# Substitutions in a minibinder against Csm2

The target was the CRISPR system Cms protein Csm2 from *Phascolarctobacterium*.

Target sequence: MMVNNMREQLVKAGYAQNSRPNMQKKGQQFDFDNFDVVTEAEKAIKGLQYKDRYDNIKIDVTTSQIRKFLTAVNVVRNKVDLYKAKNKGAEALSKELTAEIKFLKVNLLYQAGRTAAVKQFMTVSKLNIIIDGIGDSLARFVKFTKYVEALVAYHKFLGGRD

Starting binder sequence: SDEDIEEFEDYLASVPEDEAERIFDAVQFALIAIKENAEEYGAPSFSDFSESEREIIIDKSLEFFGFDLSDRKLRRLLDRVLRAVN

Co-folded model of the target and the binder:
């Protein structure tokens, strides 16, 4: 029966069962100041490499899967660029743009919940933690976008598939 | 309420299977959004969000899955089912 399955499927999506605020999450801060985008992107993509039982090196997440996320990031970046042009010298993002950035995390969490390869990508790259650390900081958002671009570049360089 | 869930299910039965799956996925996406925004909005559930906050979540969910944002029936169905299960 579709009704019974729907409630169970919605509960399994984790919101009703696991949606308590976690004080330990609030205590975690990503160190943007010591974050070397290029070095960390290379390290993350190398961390996605594994050997199959035939000793071949593989990366499960595909270029298409990563670019789907990058496309969403670029939409927000275009809005931030417009905001910067209208608000010269701004160091803080608007509340609307901060919400847009949170929906990048929602996008990533949704895709990770449906695809194990995307979950591995999110976990190893720490993108969910990094997004949480942006807050309303324009500089941190810019650094985040450069990290995502570096991840795409290293994925291609280190044997990611199309 | 159970009536809201039944209305939602009837609607899913009335549309093509691939569209029904996309609508169901939009609800799942929205539930993730509710969880991630609950602390910031100071609200434990969807019903406790402001009208503008609820509309943003529905907008983003419909946009992500390529639905018409002006489809008032679909928006009402999403709002009611989210209140019913959250």
């Amino acid at each position: 029966m579709m009704v019974n399955n729907m409630r169970e499927q919605l509960v399994k999506a984790g919101y009703a069962q696991n949606s308590r605020p976690n004080m330990q999450k609030k205590g975690q801060q990503f160190d943007f100041d010591n974050f070397d985008v290029v070095t960390e992107a290379e390290k993350a993509i190398k961390g996605l490499q594994y050997k199959d039982r035939y000793d071949n090196i593989k990366i499960d997440v595909t270029t298409s899967q990563i670019r789907k996320f990058l496309t969403a990031v670029n939409v927000v970046r275009n809005k931030v660029d417009l905001y910067k042009a209208k608000n010269k010298g701004a160091e803080a993002l608007s509340k609307e743009l901060t919400a847009e950035i949170k929906f990048l995390k929602v996008n990533l969490l949704y895709q990770a919940g449906r695809t194990a390869a995307v979950k591995q990508f999110m976990t190893v790259s720490k993108l969910n933690i990094i997004i949480d650390g942006i807050g309303d900081s324009l500089a941190r958002f810019v650094k985040f976008t450069k990290y995502v671009e570096a991840l795409v570049a290293y994925h291609k360089f280190l044997g990611g598939r199309d | 309420s159970d009536e809201d869930i039944e209305e939602f299910e009837d609607y899913l039965a009335s549309v093509p299977e691939d569209e029904a799956e996309r609508i169901f996925d939009a609800v799942q996406f929205a539930l993730i959004a509710i969880k991630e925004n609950a602390e910031e909005y100071g609200a434990p559930s969807f019903s406790d969000f402001s009208e503008s906050e609820r509309e943003i979540i529905i907008d983003k969910s419909l946009e992500f899955f390529g639905f018409d944002l002006s489809d008032r029936k679909l928006r009402r169905l999403l709002d009611r089912v989210l209140r019913a299960v959250n």

All structures and binding effects described here came from computation rather than experiment.

## I5V, F29L and E39M

In the starting binder, I5 in helix 1 lay against the target's R7. In helix 2, F29 met target residues F103, V106 and Y110, while E39 grazed N22 and K26. Predicted affinity fell sharply. V5 and L29 kept their partners, M39 had none, and binder D25 lost its bonds to the target's Y110 and R114. That loss may have mattered, although no single substitution could be blamed.

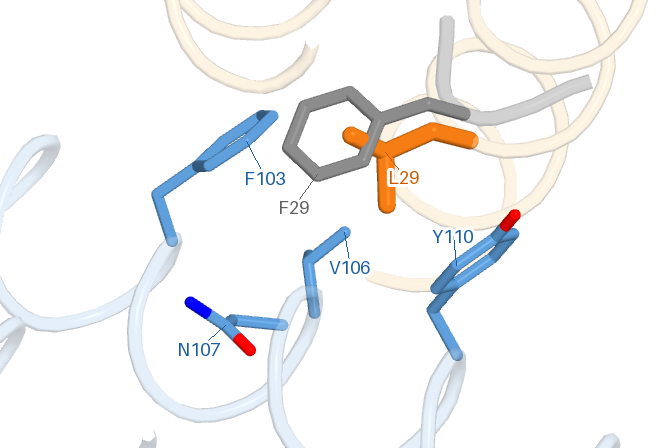
F29L beside target F103, V106, N107 and Y110, with the old side chain in gray, the new in orange and target residues in blue. These views use one predicted model apiece and draw its polar contacts as dashes; the text goes by what most predictions agree on, which may be fewer bonds.

## E40L

Binder E40, in helix 2, formed a salt bridge with target K102. With leucine there, the design underperformed in silico. L40 rested against the target's K95, T98 and A99, but this nonpolar contact apparently did not repay the lost charge pair.

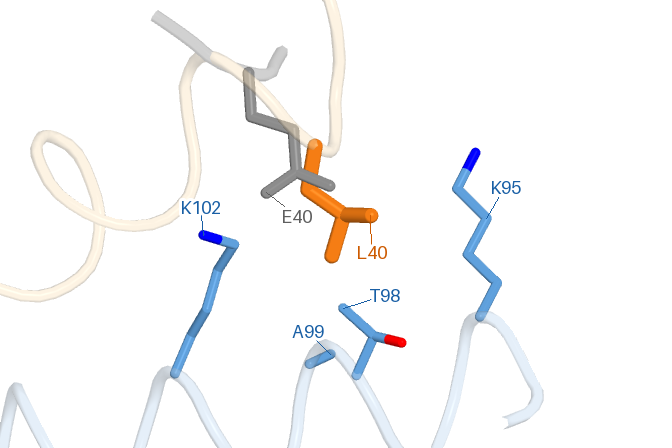
E40L with target K95, T98, A99 and K102.

## F8Y, V27R and I56M

Binder F8 (helix 1), V27 (helix 2) and I56 (helix 3) touched target M6, L10 and F103, respectively. The variant was less likely to bind, by the model. M56 still reached F103, but Y8 and R27 made no lasting contact, and the binder shifted, releasing target R7. More polar side chains may have suited the greasy M6/L10 surface poorly.

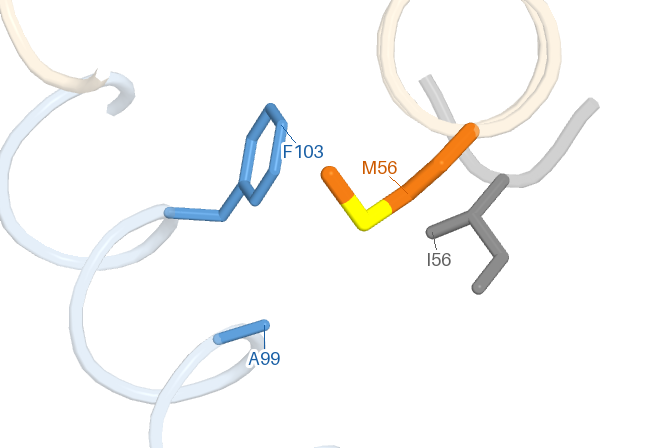
I56M with target A99 and F103.

## D25G, I32Q and E36N

Along binder helix 2, D25 hydrogen-bonded to target Y110 and paired with R114, I32 covered V106, L109 and Y110, and E36 paired with K105 while touching V106 and L109. Predicted affinity decreased steeply, and no reliable binding arrangement emerged. Removing charge pairs and a hydrophobic side chain together probably cost too much.

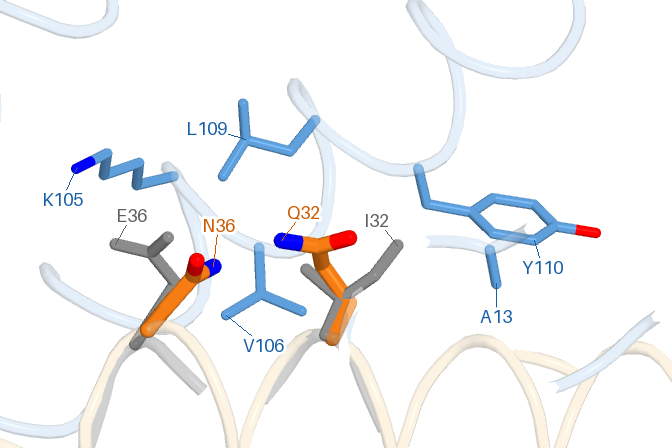
E36N and I32Q, overlaid on the parent's pose, with target A13, K105, V106, L109 and Y110.

## K60W

In binder helix 3, K60 bridged to target E100 and leaned on F103, near the similarly charged K79. The tryptophan variant was far less likely to bind, by the model, and could not be placed with confidence. Loss of the positive charge, perhaps compounded by bulk, was a plausible cause.

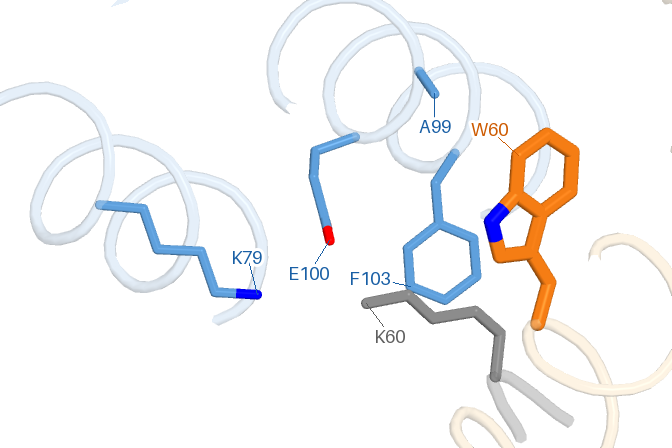
K60W with target K79, A99, E100 and F103.

## F64T

Binder F64, also in helix 3, lay against target N107 and Y110. Threonine left predicted affinity essentially unchanged. T64 only brushed N107, but binder F29 now reached that residue, possibly compensating for the missing ring.

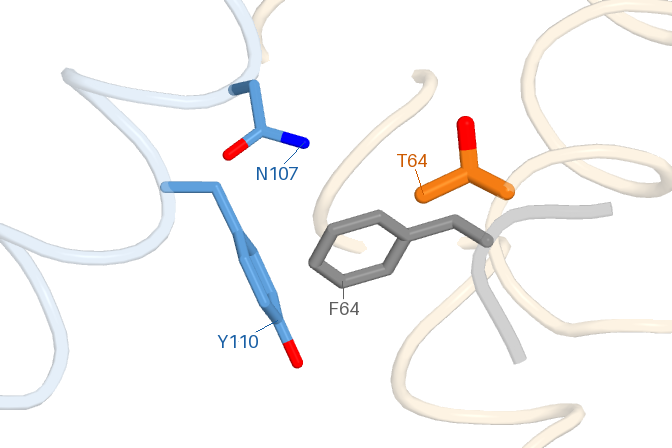
F64T with target N107 and Y110.

## L31M

Binder L31, in helix 2, contacted target L10. The variant matched the parent in silico, so the parent was retained. M31 touched both L10 and G14, suggesting that either hydrophobic side chain fitted. Binder D25 lost its hydrogen bond to target Y110 without evident net cost.

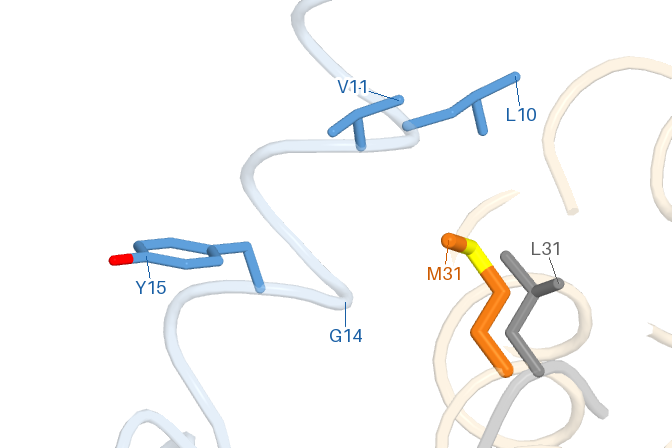
L31M with target L10, V11, G14 and Y15.

## E9F, F29Y and K35F

Binder E9, in helix 1, touched target M2, V3 and M6 and hydrogen-bonded to the V3 backbone. F29 occupied the F103/V106/Y110 patch, and K35, in helix 2, met target Y15 and S19. Predicted affinity fell heavily. Without a dependable model of the complex, contacts could not show which substitution was responsible.

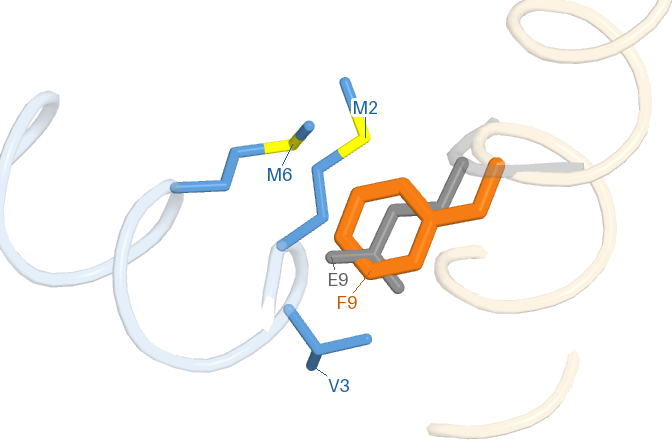
E9F, superimposed on the parent's pose, with target M2, V3 and M6.

## F65L

The ring of binder F65, in helix 3, rested on target Y110. The leucine variant underperformed by a wide margin in silico. L65 scarcely reached the tyrosine, which suggested that the position needed a longer side chain.

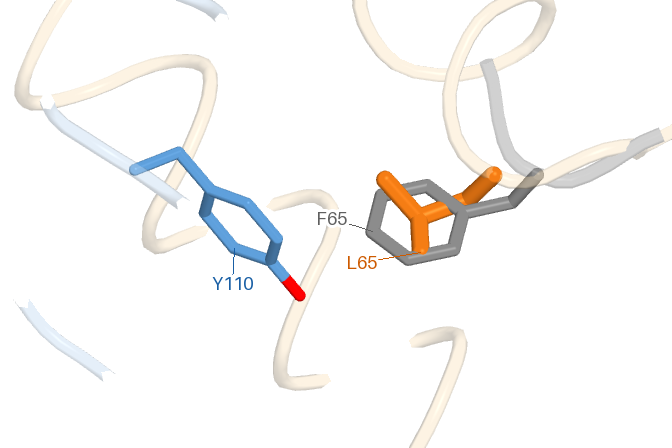
F65L with target Y110.

## D59N

Binder D59, in helix 3, had no persistent partner on the target. Predicted affinity held steady. N59 was likewise uninvolved, so this charge probably mattered little.

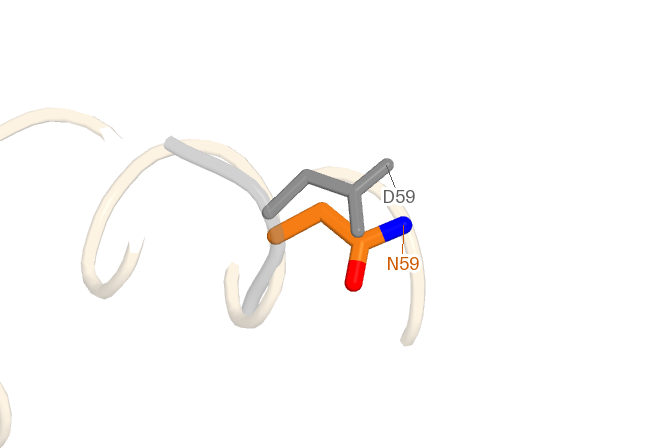
D59N, with no target residue near enough to be drawn.

## D25I

This trial replaced only binder D25, the partner of target Y110 and R114. By the model, binding became much less likely, and no trustworthy pose was found. Isoleucine could neither accept a hydrogen bond nor balance the arginine's charge, a likely explanation.

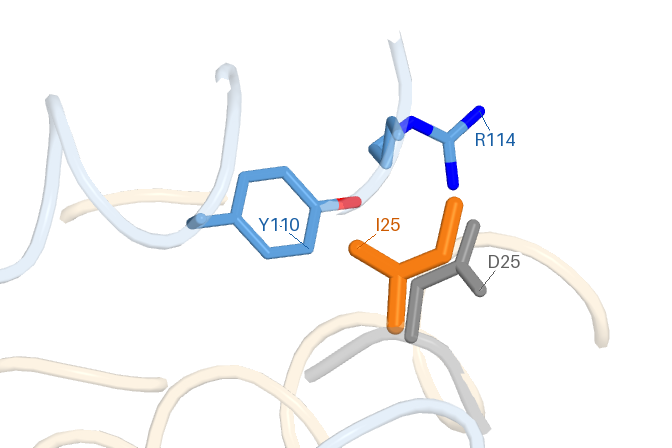
D25I with target Y110 and R114.

## D25W

Tryptophan next took the place of the same aspartate beside target Y110 and R114. Predicted affinity decreased greatly. W25 lay against both residues, while binder E36 lost its packing on target K105 and V106. Every replacement of D25 had removed its carboxylate, and since the Y110 hydrogen bond had seemed dispensable, the R114 salt bridge was probably the important loss.

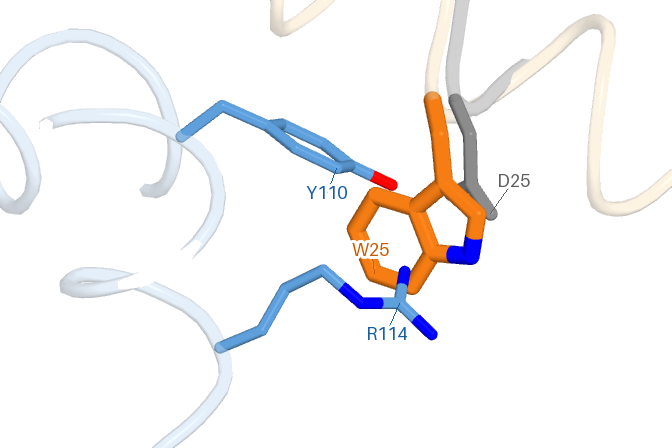
D25W with target Y110 and R114.

## K35P, N37L and F65M

In binder helix 2, K35 touched target Y15 and S19 and N37 skimmed K102, while F65 sat on Y110. Predicted affinity rose, and this variant became the parent. The binder repositioned, with P35 against target Q17 and L37 against K102 and F103. M65 kept the Y110 contact that leucine had largely missed. Binder E40 lost its salt bridge to K102 but stayed against it. Added hydrophobic contact may have helped, although no substitution was isolated.

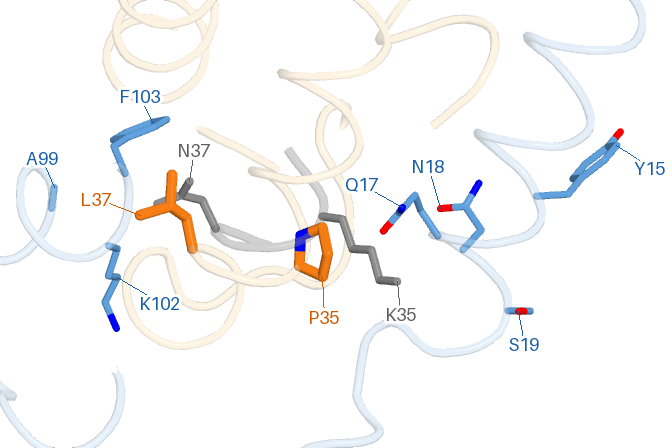
K35P and N37L with target Y15, Q17, N18, S19, A99, K102 and F103.

## E40L with P35, L37 and M65

In the new parent, binder E40 merely lay against target K102. The leucine variant outperformed this parent in silico and was carried forward. L40 contacted target K95, T98, A99 and K102, while binder Y41 gained contact with K95 and binder E53 formed a salt bridge to it. The substitution that had earlier been detrimental probably helped now because it no longer sacrificed a charge pair.

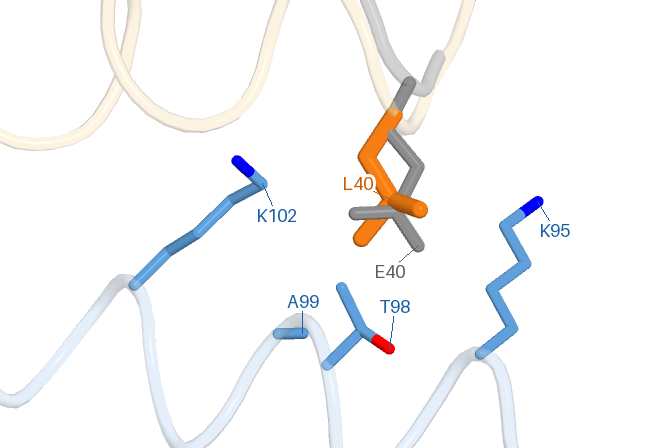
E40L in the new parent, with target K95, T98, A99 and K102.

## L31I, Y41L and K60N

Binder L31 now only grazed target L10, A13 and Q17. Y41, in helix 2, rested on target K95, and K60 still paired with E100. Predicted affinity decreased. I31 settled against L10, but L41 hardly reached K95, N60 kept only F103, and binder L37 and L40 lost some packing. As with K60W, the missing positive charge may have contributed.

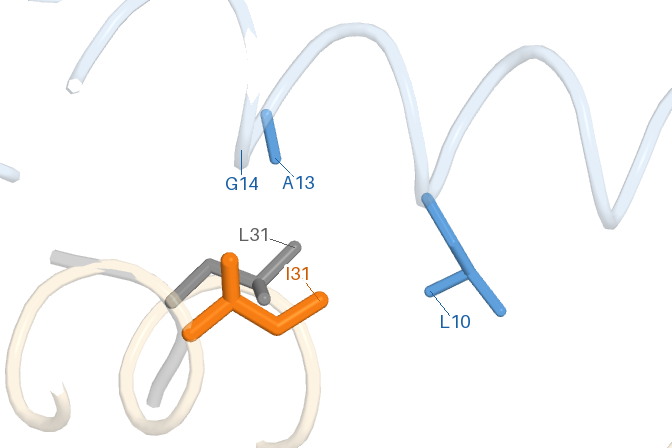
L31I with target L10, A13 and G14.

## D2T

Binder D2, in helix 1, formed a salt bridge with target R7. The variant was about as likely to bind as the parent, by the model, and was not adopted. T2 made only slight contact with R7, suggesting that this charge pair was expendable.

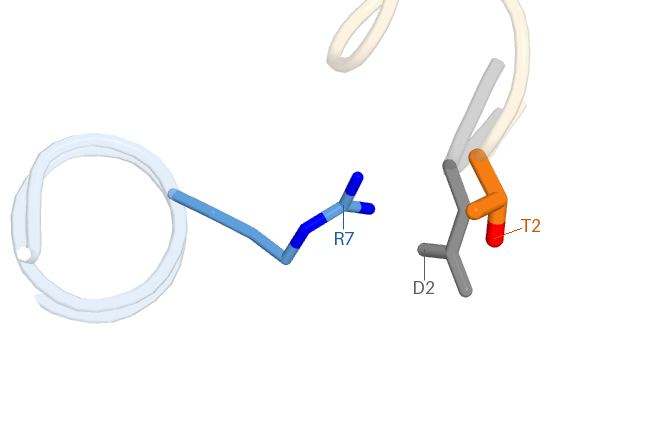
D2T with target R7.

## The final design

The best design combined K35P, N37L, E40L and F65M. It far outperformed the starting binder in silico, with a confidently modelled interface.

Final binder sequence: SDEDIEEFEDYLASVPEDEAERIFDAVQFALIAIPELAELYGAPSFSDFSESEREIIIDKSLEFMGFDLSDRKLRRLLDRVLRAVN

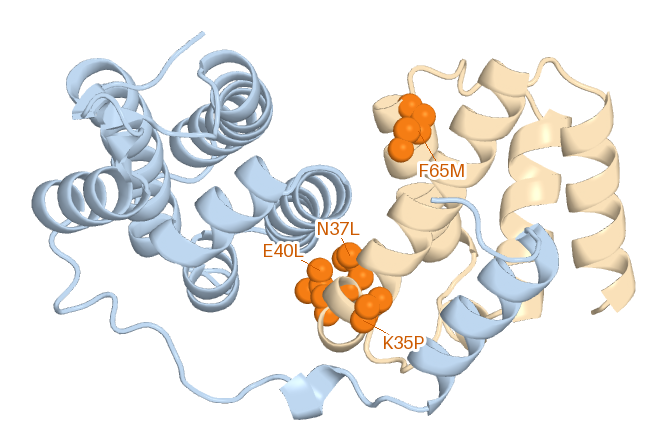
The final complex, with the target in pale blue, the binder in pale orange and substituted side chains as orange spheres.

## What the predictions favored

The predictions favored hydrophobic coverage of two target surfaces. Binder F8, L12, F24, V27 and V85 covered the region around M6 and L10, while F29, I32, A33, I56 and I57 covered F103, V106, L109 and Y110. Position 65 appeared to need a side chain long enough to reach target Y110, such as phenylalanine or methionine. Leucines at 37 and 40, in a design with P35, extended the interface toward target K95 and A99.

Among charged residues, the predictions favored an acid at binder position 25 facing target R114 and, less certainly, lysine at 60 facing E100. The final design also paired binder E36 with target K105 and E53 with K95. Binder positions 2, 31, 59 and 64 tolerated the single substitutions tried. The changes to avoid were hydrophobic replacements of D25, tryptophan at 60, leucine at 65, removal of E40 while its salt bridge was intact and, tentatively, polar groups against the target's M6 and L10.